Reshaping a minibinder against the phosphatase KdsC

The binder covered a stretch of the bacterial enzyme KdsC (3-deoxy-D-manno-octulosonate 8-phosphate phosphatase) where strands, flanking helices and loops presented many charged side chains among a few hydrophobic ones. The 71-residue minibinder met this surface with its second and third helices. Every structure and binding effect described here was a computational prediction, with nothing measured.

Target sequence: MDEKIKAKAQNIEMIGMDIDGVLTPGDIVIMESGEEIKSWNVKDRLGFNLARRAGNLRFAWISGRGCKQVEQRVEDLRIEAVRLKRLDKGKALEEILQEFKLKTENFAYIGDDLVDIPVLKRAGLSFCPKDAPEEVKRVVDCVTQTEGGRGVLREVVELILKLQGKWEKATGEYCNK

Starting binder sequence: MRLTAEEKLERLARRLAELLRDPRRPVYEVLEGIGPIYAAALREADSPEEEEAMWEVRSREFRRWRARRDQ

Modelled complex:
């Protein structure tokens, strides 16, 4: 494990992320009604839960898109900071940091495409999925072994909790019963 | 004098209700506006139980707003 990454993980209090291509594979099904359907991964649902319960980690979404399904899941997944339909993600990041009184070193970000680069460069700890473009991979601290939509958030949460020494607590409620 | 847990929750609910008066606002704008109000409340929470209650108030007020826009 890179000692630089381990040190950065100690400071993380919030995990921000893009939705399409991170929490989903990036495919969007558009119904005749105009409604969008996204394919979510159940591994990420447990990932959100583990991070909140064991890590006291908070979540932010920063997306250039928005749809009813995304808006509904904010409540289900307890996403504390939300920016939808935002093309200038750097500005969205600055707003969230100010709202939550966080420094960039407290903020991890998961992004999958060129529009995420301004946030990825500023984040205290940065990630992208395995299938992200090379331009994105070159600027992040870690490339996940998981592809977008296949449990990327779960992999990131496990890494951060392990590096913070909180993974045993997170799994103890399941493994030590 | 510090606010009681109940007073903090009532203030949070009032601030959210003010933001959420117009059911025709785009949902994405409402979600943005909730953030600062909720974050400020979280900084005043004295326990995990208070934090949970604050999330419940946020969720309740948002659901009430959604119900009004759906008629």
């Amino acid at each position: 494990m890179d000692e630089k990454i381990k040190a950065k993980a100690q400071n993380i209090e919030m995990i921000g992320m893009d939705i399409d291509g991170v929490l989903t594979p990036g495919d969007i099904v558009i119904m005749e009604s105009g409604e969008e359907i996204k394919s979510w991964n159940v591994k990420d649902r447990l990932g959100f839960n583990l991070a909140r319960r064991a890590g006291n980690l908070r979540f932010a979404w920063i997306s250039g898109r928005g749809c009813k399904q995304v808006e509904q899941r904010v409540e289900d997944l307890r996403i504390e900071a939300v920016r939808l339909k935002r093309l200038d993600k750097g500005k969205a990041l600055e707003e969230i940091l100010q709202e939550f009184k966080l420094k960039t070193e407290n903020f991890a970000y998961i992004g999958d495409d060129l529009v995420d680069i301004p946030v990825l460069k500023r984040a205290g700890l940065s990630f992208c999925p395995k299938d992200a473009p090379e331009e994105v991979k070159r600027v992040v601290d870690c490339v996940t072994q998981t592809e977008g939509g296949r449990g990327v958030l779960r992999e990131v949460v496990e890494l951060i909790l392990k590096l913070q020494g909180k993974w045993e607590k997170a799994t103890g409620e399941y493994c030590n019963k | 004098m510090r606010l009681t847990a109940e007073e903090k929750l009532e203030r949070l609910a009032r601030r959210l209700a003010e933001l959420l008066r117009d059911p025709r606002r785009p949902v994405y704008e409402v979600l943005e506006g909730i953030g600062p109000i909720y974050a400020a409340a979280l900084r005043e929470a004295d326990s995990p139980e208070e934090e949970e209650a604050m999330w419940e108030v946020r969720s309740r007020e948002f659901r009430r707003w959604r119900a009004r826009r759906d008629q």

Round 1 mutated Tyr28 to Glu in the binder's second helix, where the ring had rested against target Leu84 and Lys85. With this mutation, the binder was predicted to bind more tightly. Glutamate kept both contacts and added a salt bridge to Lys85, the likely source of the gain. This design became the running best.

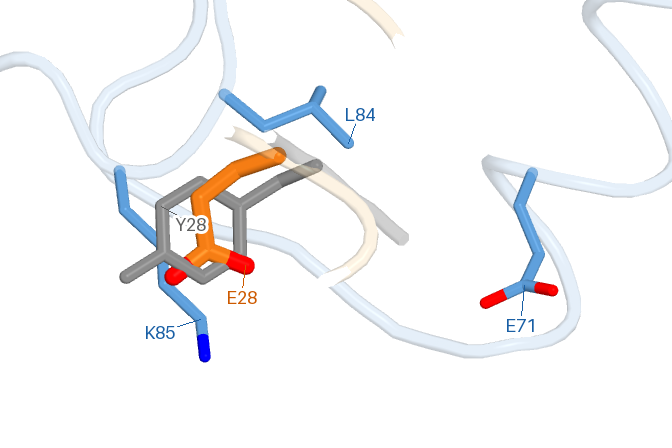
Tyr28 to Glu near target Glu71, Leu84 and Lys85, with the old side chain gray, the new one orange and target residues blue. Dashes in these pictures mark polar contacts in a single prediction; the text counts only contacts that most of the models share.

Round 2 changed the binder's new Glu28 to Leu, replacing that partner of target Lys85. Swapped into the running best, leucine impaired predicted binding. It still touched Leu84 and Lys85 but made no salt bridge, suggesting that charge was what favored glutamate over both leucine and tyrosine. Glu28 stayed.

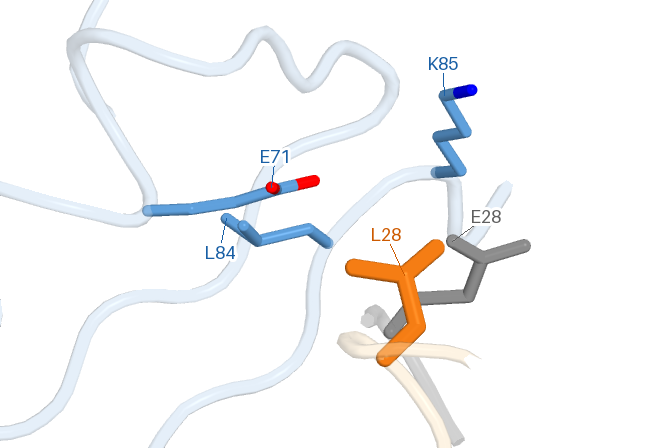
Glu28 to Leu near target Glu71, Leu84 and Lys85.

Round 3 combined Leu31 to Trp in the second helix with Arg58 to His in the third. The leucine had touched target Val82, while the arginine had hydrogen-bonded to the backbone of target Ile79 and Glu80. Predicted binding worsened sharply. The binder took a different pose, with both new residues against target Leu87 and the tryptophan also reaching Leu114 and Val115. Either mutation could have been responsible, and neither was kept.

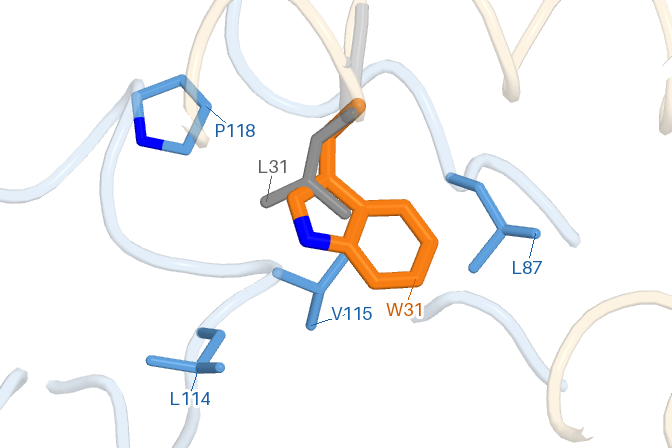
Leu31 to Trp, with the designs superimposed, near target Leu87, Leu114, Val115 and Pro118.

Round 4 shortened Glu52 to Asp in the third helix, at a salt bridge with target Arg78. The binder appeared in the model to bind more tightly. The bridge survived, binder Tyr38 gained a hydrogen bond to target Glu80, and binder Trp55 gained contacts with target Glu75 and Glu80. The shorter side chain may have let the helices settle closer. Asp52 joined the running best.

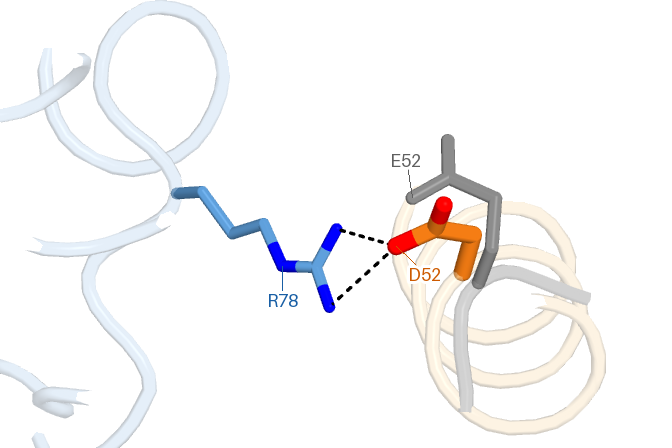
Glu52 to Asp beside target Arg78.

Round 5 mutated binder Arg58 to Tyr, replacing a hydrogen-bond donor to the backbone of target Ile79. The change severely impaired computed binding and was discarded. The binder shifted to another pose, with tyrosine against target Leu87, perhaps because a rigid ring could not reproduce arginine's backbone bond.

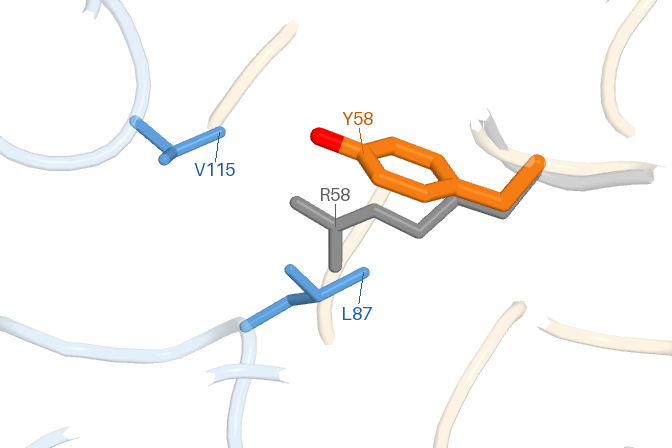
Arg58 to Tyr, with the designs superimposed, near target Leu87 and Val115.

Round 6 paired Arg58 to Glu with Phe62 to Tyr in the third helix, where the old residues had engaged target Ile79 and Glu75, respectively. Predicted binding fell steeply, and the pair was dropped. No reliable binding arrangement emerged. Glutamate could have been repelled by this acidic region, but the two effects could not be separated.

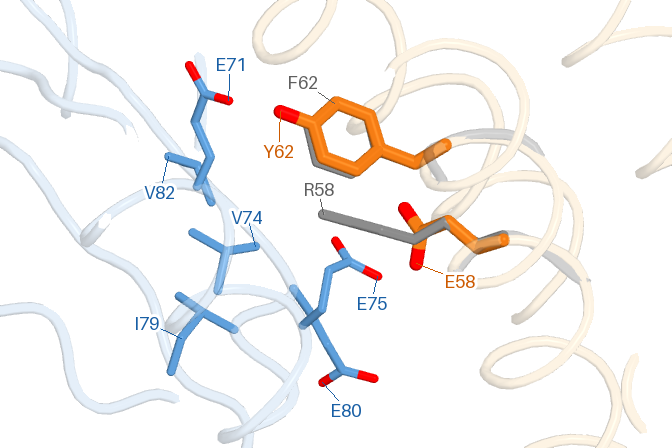
Arg58 to Glu and Phe62 to Tyr, superimposed on the earlier design, near target Glu71, Glu75, Ile79 and Glu80.

Round 7 changed binder Tyr38 to Trp and Asp52 to Pro. The tyrosine had touched and hydrogen-bonded to target Glu80, and the aspartate had paired with target Arg78. With both mutations, the binder was expected to bind about as tightly. Tryptophan lay against target Glu80 and Phe100, while proline made no lasting contact. Added packing may have offset the lost polar interactions. The running best was unchanged.

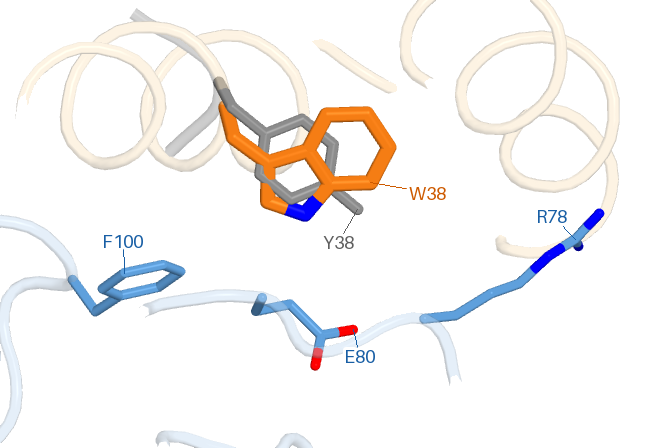
Tyr38 to Trp, shown with target Arg78, Glu80 and Phe100.

Round 8 mutated Leu42 to Asp in the second helix, where leucine had only grazed target Arg58, Glu80 and Phe100. The substitution impaired predicted binding and was set aside. Aspartate did form a salt bridge with the target's Arg58, but placing a charge near Glu80 and the Phe100 ring may have cost more than the bridge returned.

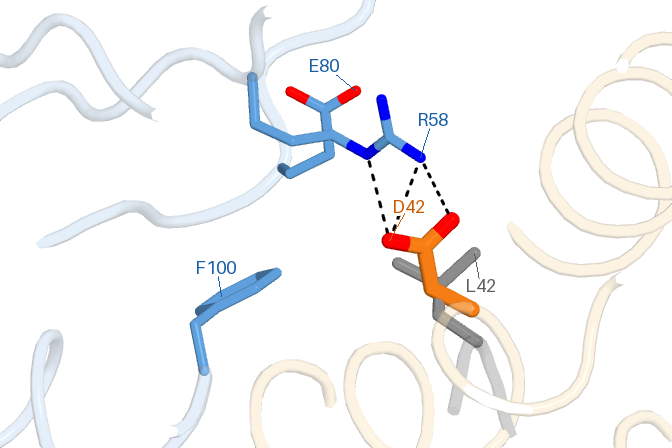
Leu42 to Asp among target Arg58, Glu80 and Phe100.

Round 9 exchanged binder Leu31 for Ile, at a position then touching target Val82 and Leu84. Computed binding worsened greatly, so leucine remained. Isoleucine contacted Val82 alone. Although equally hydrophobic, it branches closer to the backbone, which probably suited both the helix and the reach toward Leu84 less well.

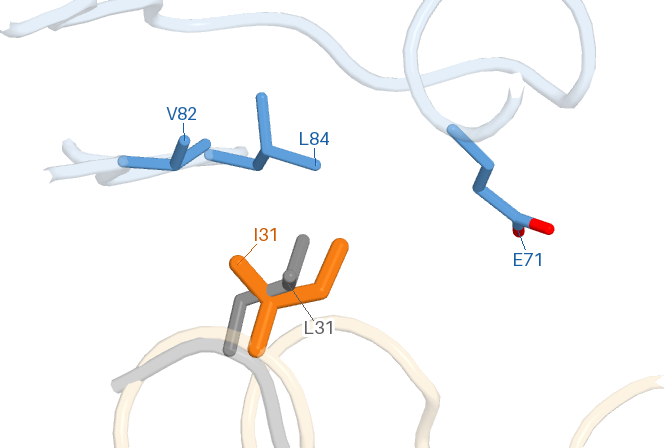
Leu31 to Ile near target Glu71, Val82 and Leu84.

Round 10 changed binder Arg58 to Asp, again at the hydrogen bond to target Ile79. The variant was predicted to bind far less tightly and was rejected. The model could not place it convincingly. Aspartate's side chain cannot donate that bond, and it would probably have faced repulsion from target Glu75 and Glu80.

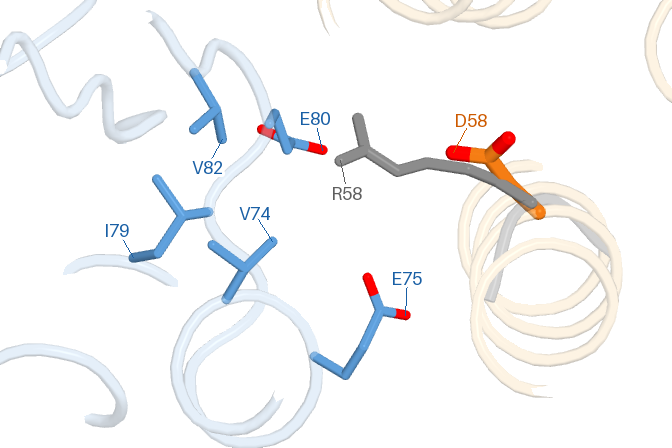
Arg58 to Asp, superimposed on the earlier design, near target Val74, Glu75, Ile79, Glu80 and Val82.

Round 11 tested binder Phe62 to Tyr alone, where the ring had leaned on target Glu75. The added hydroxyl badly impaired modelled binding, and phenylalanine stayed. Tyrosine still touched Glu75, while binder Leu31, Tyr38 and Ala39 each lost an interaction. The contacts did not explain so large a penalty, but this mutation could have accounted for much of the loss in round 6.

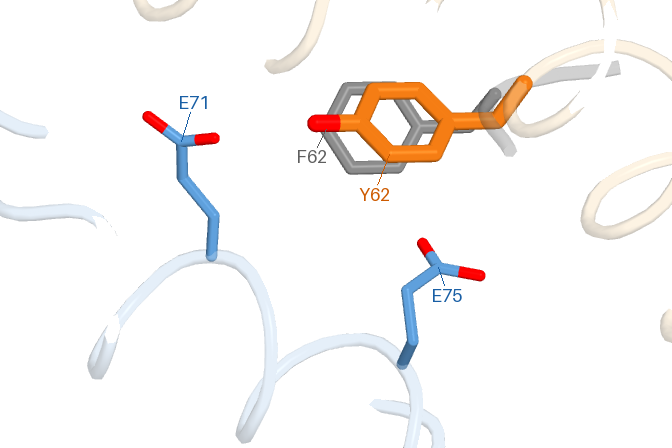
Phe62 to Tyr near target Glu71 and Glu75.

Round 12 mutated binder Arg58 to Lys, substituting another basic residue at the contact with target Ile79. Predicted binding worsened, though less than with tyrosine or aspartate. Lysine formed a salt bridge with target Glu75 in place of the backbone bond. Positive charge thus seemed helpful, but arginine's longer reach and guanidinium group apparently mattered too, and arginine was retained.

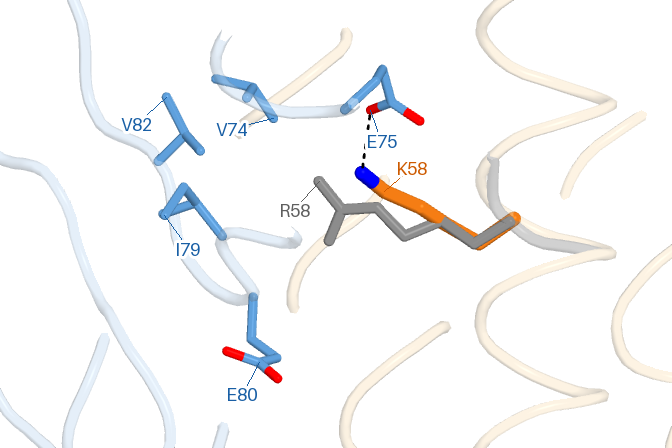
Arg58 to Lys near target Val74, Glu75, Ile79, Glu80 and Val82.

Round 13 changed Trp55 to Lys in the third helix, where the indole had spanned target Glu75, Arg78, Ile79 and Glu80. With lysine, the binder was expected to bind much less tightly. No dependable pose was found, suggesting that a thin, flexible chain could not replace the broad ring, even with acidic partners nearby. Trp55 was kept.

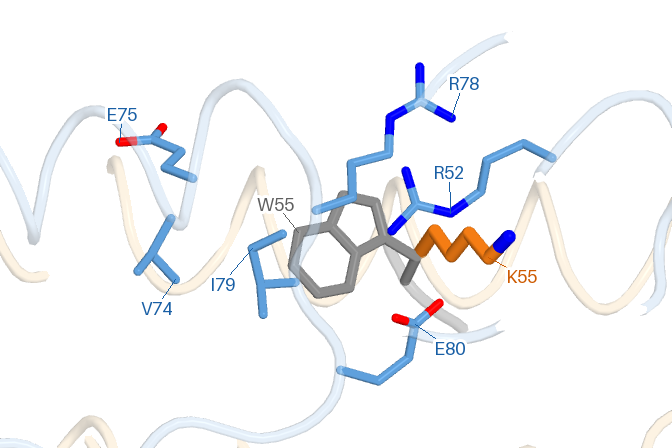
Trp55 to Lys near target Glu75, Arg78, Ile79 and Glu80.

Round 14 combined binder Glu51 to Lys with Asp52 to Tyr. These acids had formed salt bridges with target Arg58 and Arg78, respectively. Together the mutations strongly impaired predicted binding and were discarded. Lysine found no stable partner, and tyrosine merely rested on Arg78. Losing both bridges was a plausible cause, although each mutation's share was unknown.

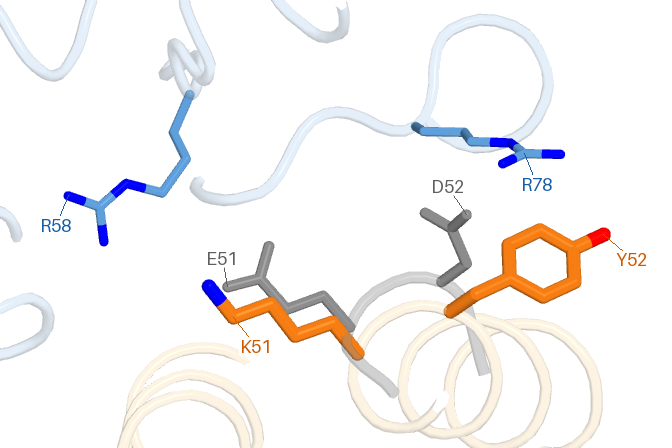
Glu51 to Lys and Asp52 to Tyr beside target Arg58 and Arg78.

Round 15 changed Val27 to Ile and Arg43 to Ile in the second helix. The valine had touched target Glu71, while the arginine had hydrogen-bonded to the backbone of target Glu99 and lain against the like-charged Lys101. Computed binding worsened, and neither mutation was kept. The isoleucines preserved the contacts with Glu71 and Lys101, but the backbone bond vanished. That loss may have outweighed any relief from repulsion, though the valine mutation could also have contributed.

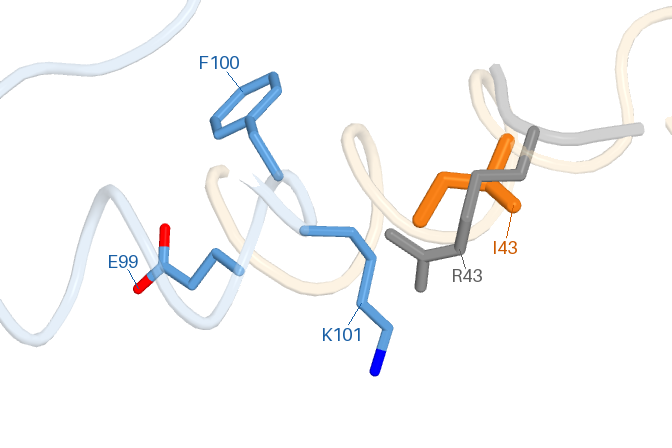
Arg43 to Ile near target Glu99, Phe100 and Lys101.

Round 16 paired binder Leu31 to Phe with Gly35 to Ser. The leucine had contacted target Val82 and Leu84, and the glycine had only brushed target Glu99. With these mutations, the binder was predicted to bind more tightly. Phenylalanine kept both contacts and extended to target Glu71 and Val74, while serine hydrogen-bonded to Glu99. Fuller packing, the new bond or both could have helped, and the pair entered the running best.

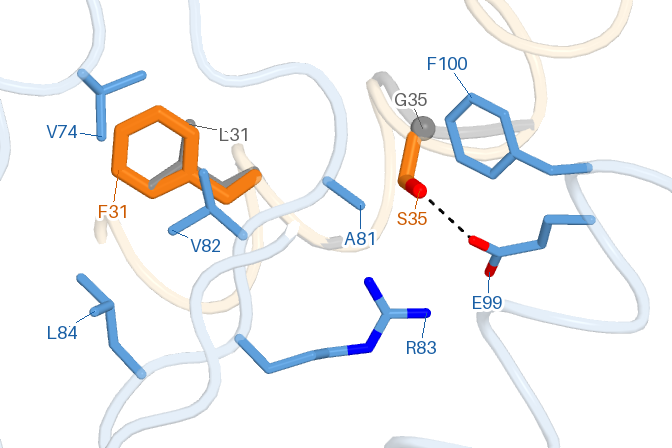
Leu31 to Phe and Gly35 to Ser near target Val74, Val82, Leu84 and Glu99.

Round 17 mutated binder Glu32 to Asp and Ser59 to Glu. The glutamate had touched target Arg83 and paired with Arg86, close to the acidic Glu95, and the serine had hydrogen-bonded to target Glu75. Swapped into the running best, the pair impaired predicted binding and was dropped. Aspartate bridged both arginines, but the new Glu59 pressed a negative charge against Glu75. That repulsion seemed the likelier culprit, though it was not tested alone.

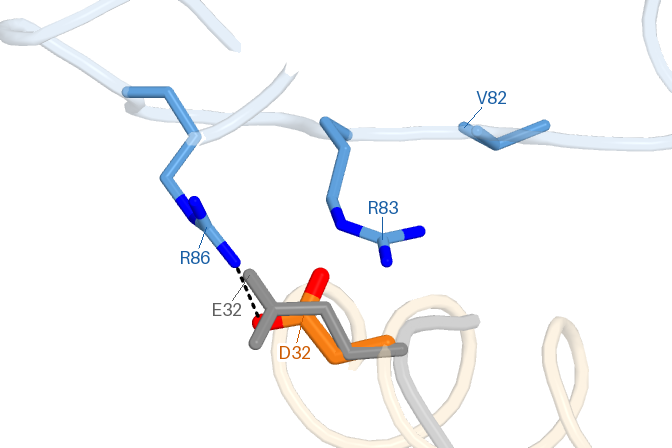
Glu32 to Asp near target Val82, Arg83 and Arg86.

Round 18 changed binder Glu32 to Leu, at the same contacts with target Arg83 and Arg86, and Ala39 to Asn, where the methyl group had touched target Glu99 and Phe100. Modelled binding worsened markedly, and the running best stood. Leucine kept only the Arg83 contact. Asparagine hydrogen-bonded to target Arg58 and Glu99, but binder Phe31, Pro36 and Leu42 each lost a contact. The missing Arg86 salt bridge, crowding at position 39 or both may have been responsible.

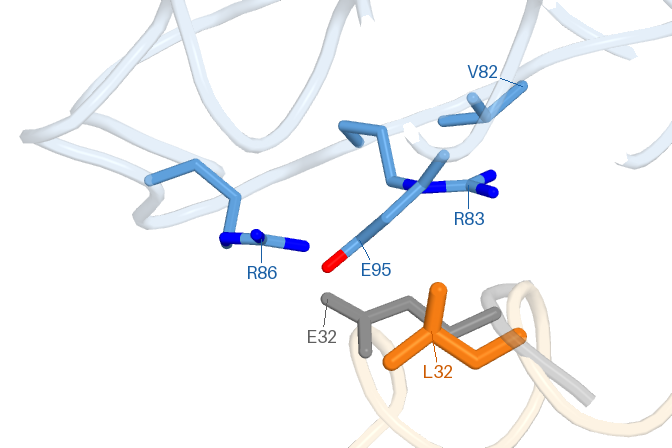
Glu32 to Leu near target Val82, Arg83, Arg86 and Glu95.

The best design overall came from round 16 and carried Tyr28 to Glu, Leu31 to Phe, Gly35 to Ser and Glu52 to Asp. Its interface was modelled with confidence, and its predicted binding was far better than that of the starting design.

Final binder sequence: MRLTAEEKLERLARRLAELLRDPRRPVEEVFEGISPIYAAALREADSPEEEDAMWEVRSREFRRWRARRDQ

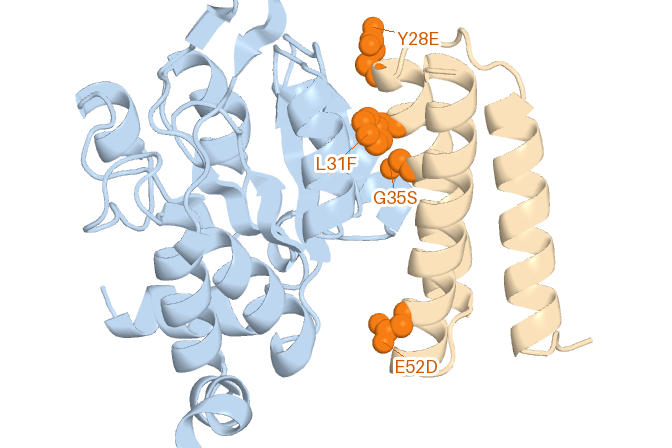
The final complex, with the target pale blue, the binder pale orange and side chains that differ from the start as orange spheres.

The predictions favored a binder whose third helix carried Trp55 across target Glu75 and Arg78, Arg58 against the backbone of target Ile79 and Glu80, and Phe62 on target Glu75. On the second helix, they favored Phe31 over target Val74, Val82 and Leu84, together with Ser35 bonded to target Glu99. Around these, the preferred design placed acids at binder positions 28, 32, 51 and 52, facing target Lys85, Arg86, Arg58 and Arg78, respectively. Only position 28 showed the value of that charge in isolation, and the bridge at 52 could be given up when Trp38 accompanied the change.

The predictions argued against any tested replacement of binder Arg58, and against lysine at 55, tyrosine at 62, isoleucine at 31 and aspartate at 42. Less certainly, because the evidence came from paired mutations, they discouraged an acid at 59, a larger residue at 39 and the loss of Arg43. A new salt bridge was not enough by itself to improve predicted binding, and charge pairs seemed most useful where they preserved the existing packing and backbone hydrogen bonds.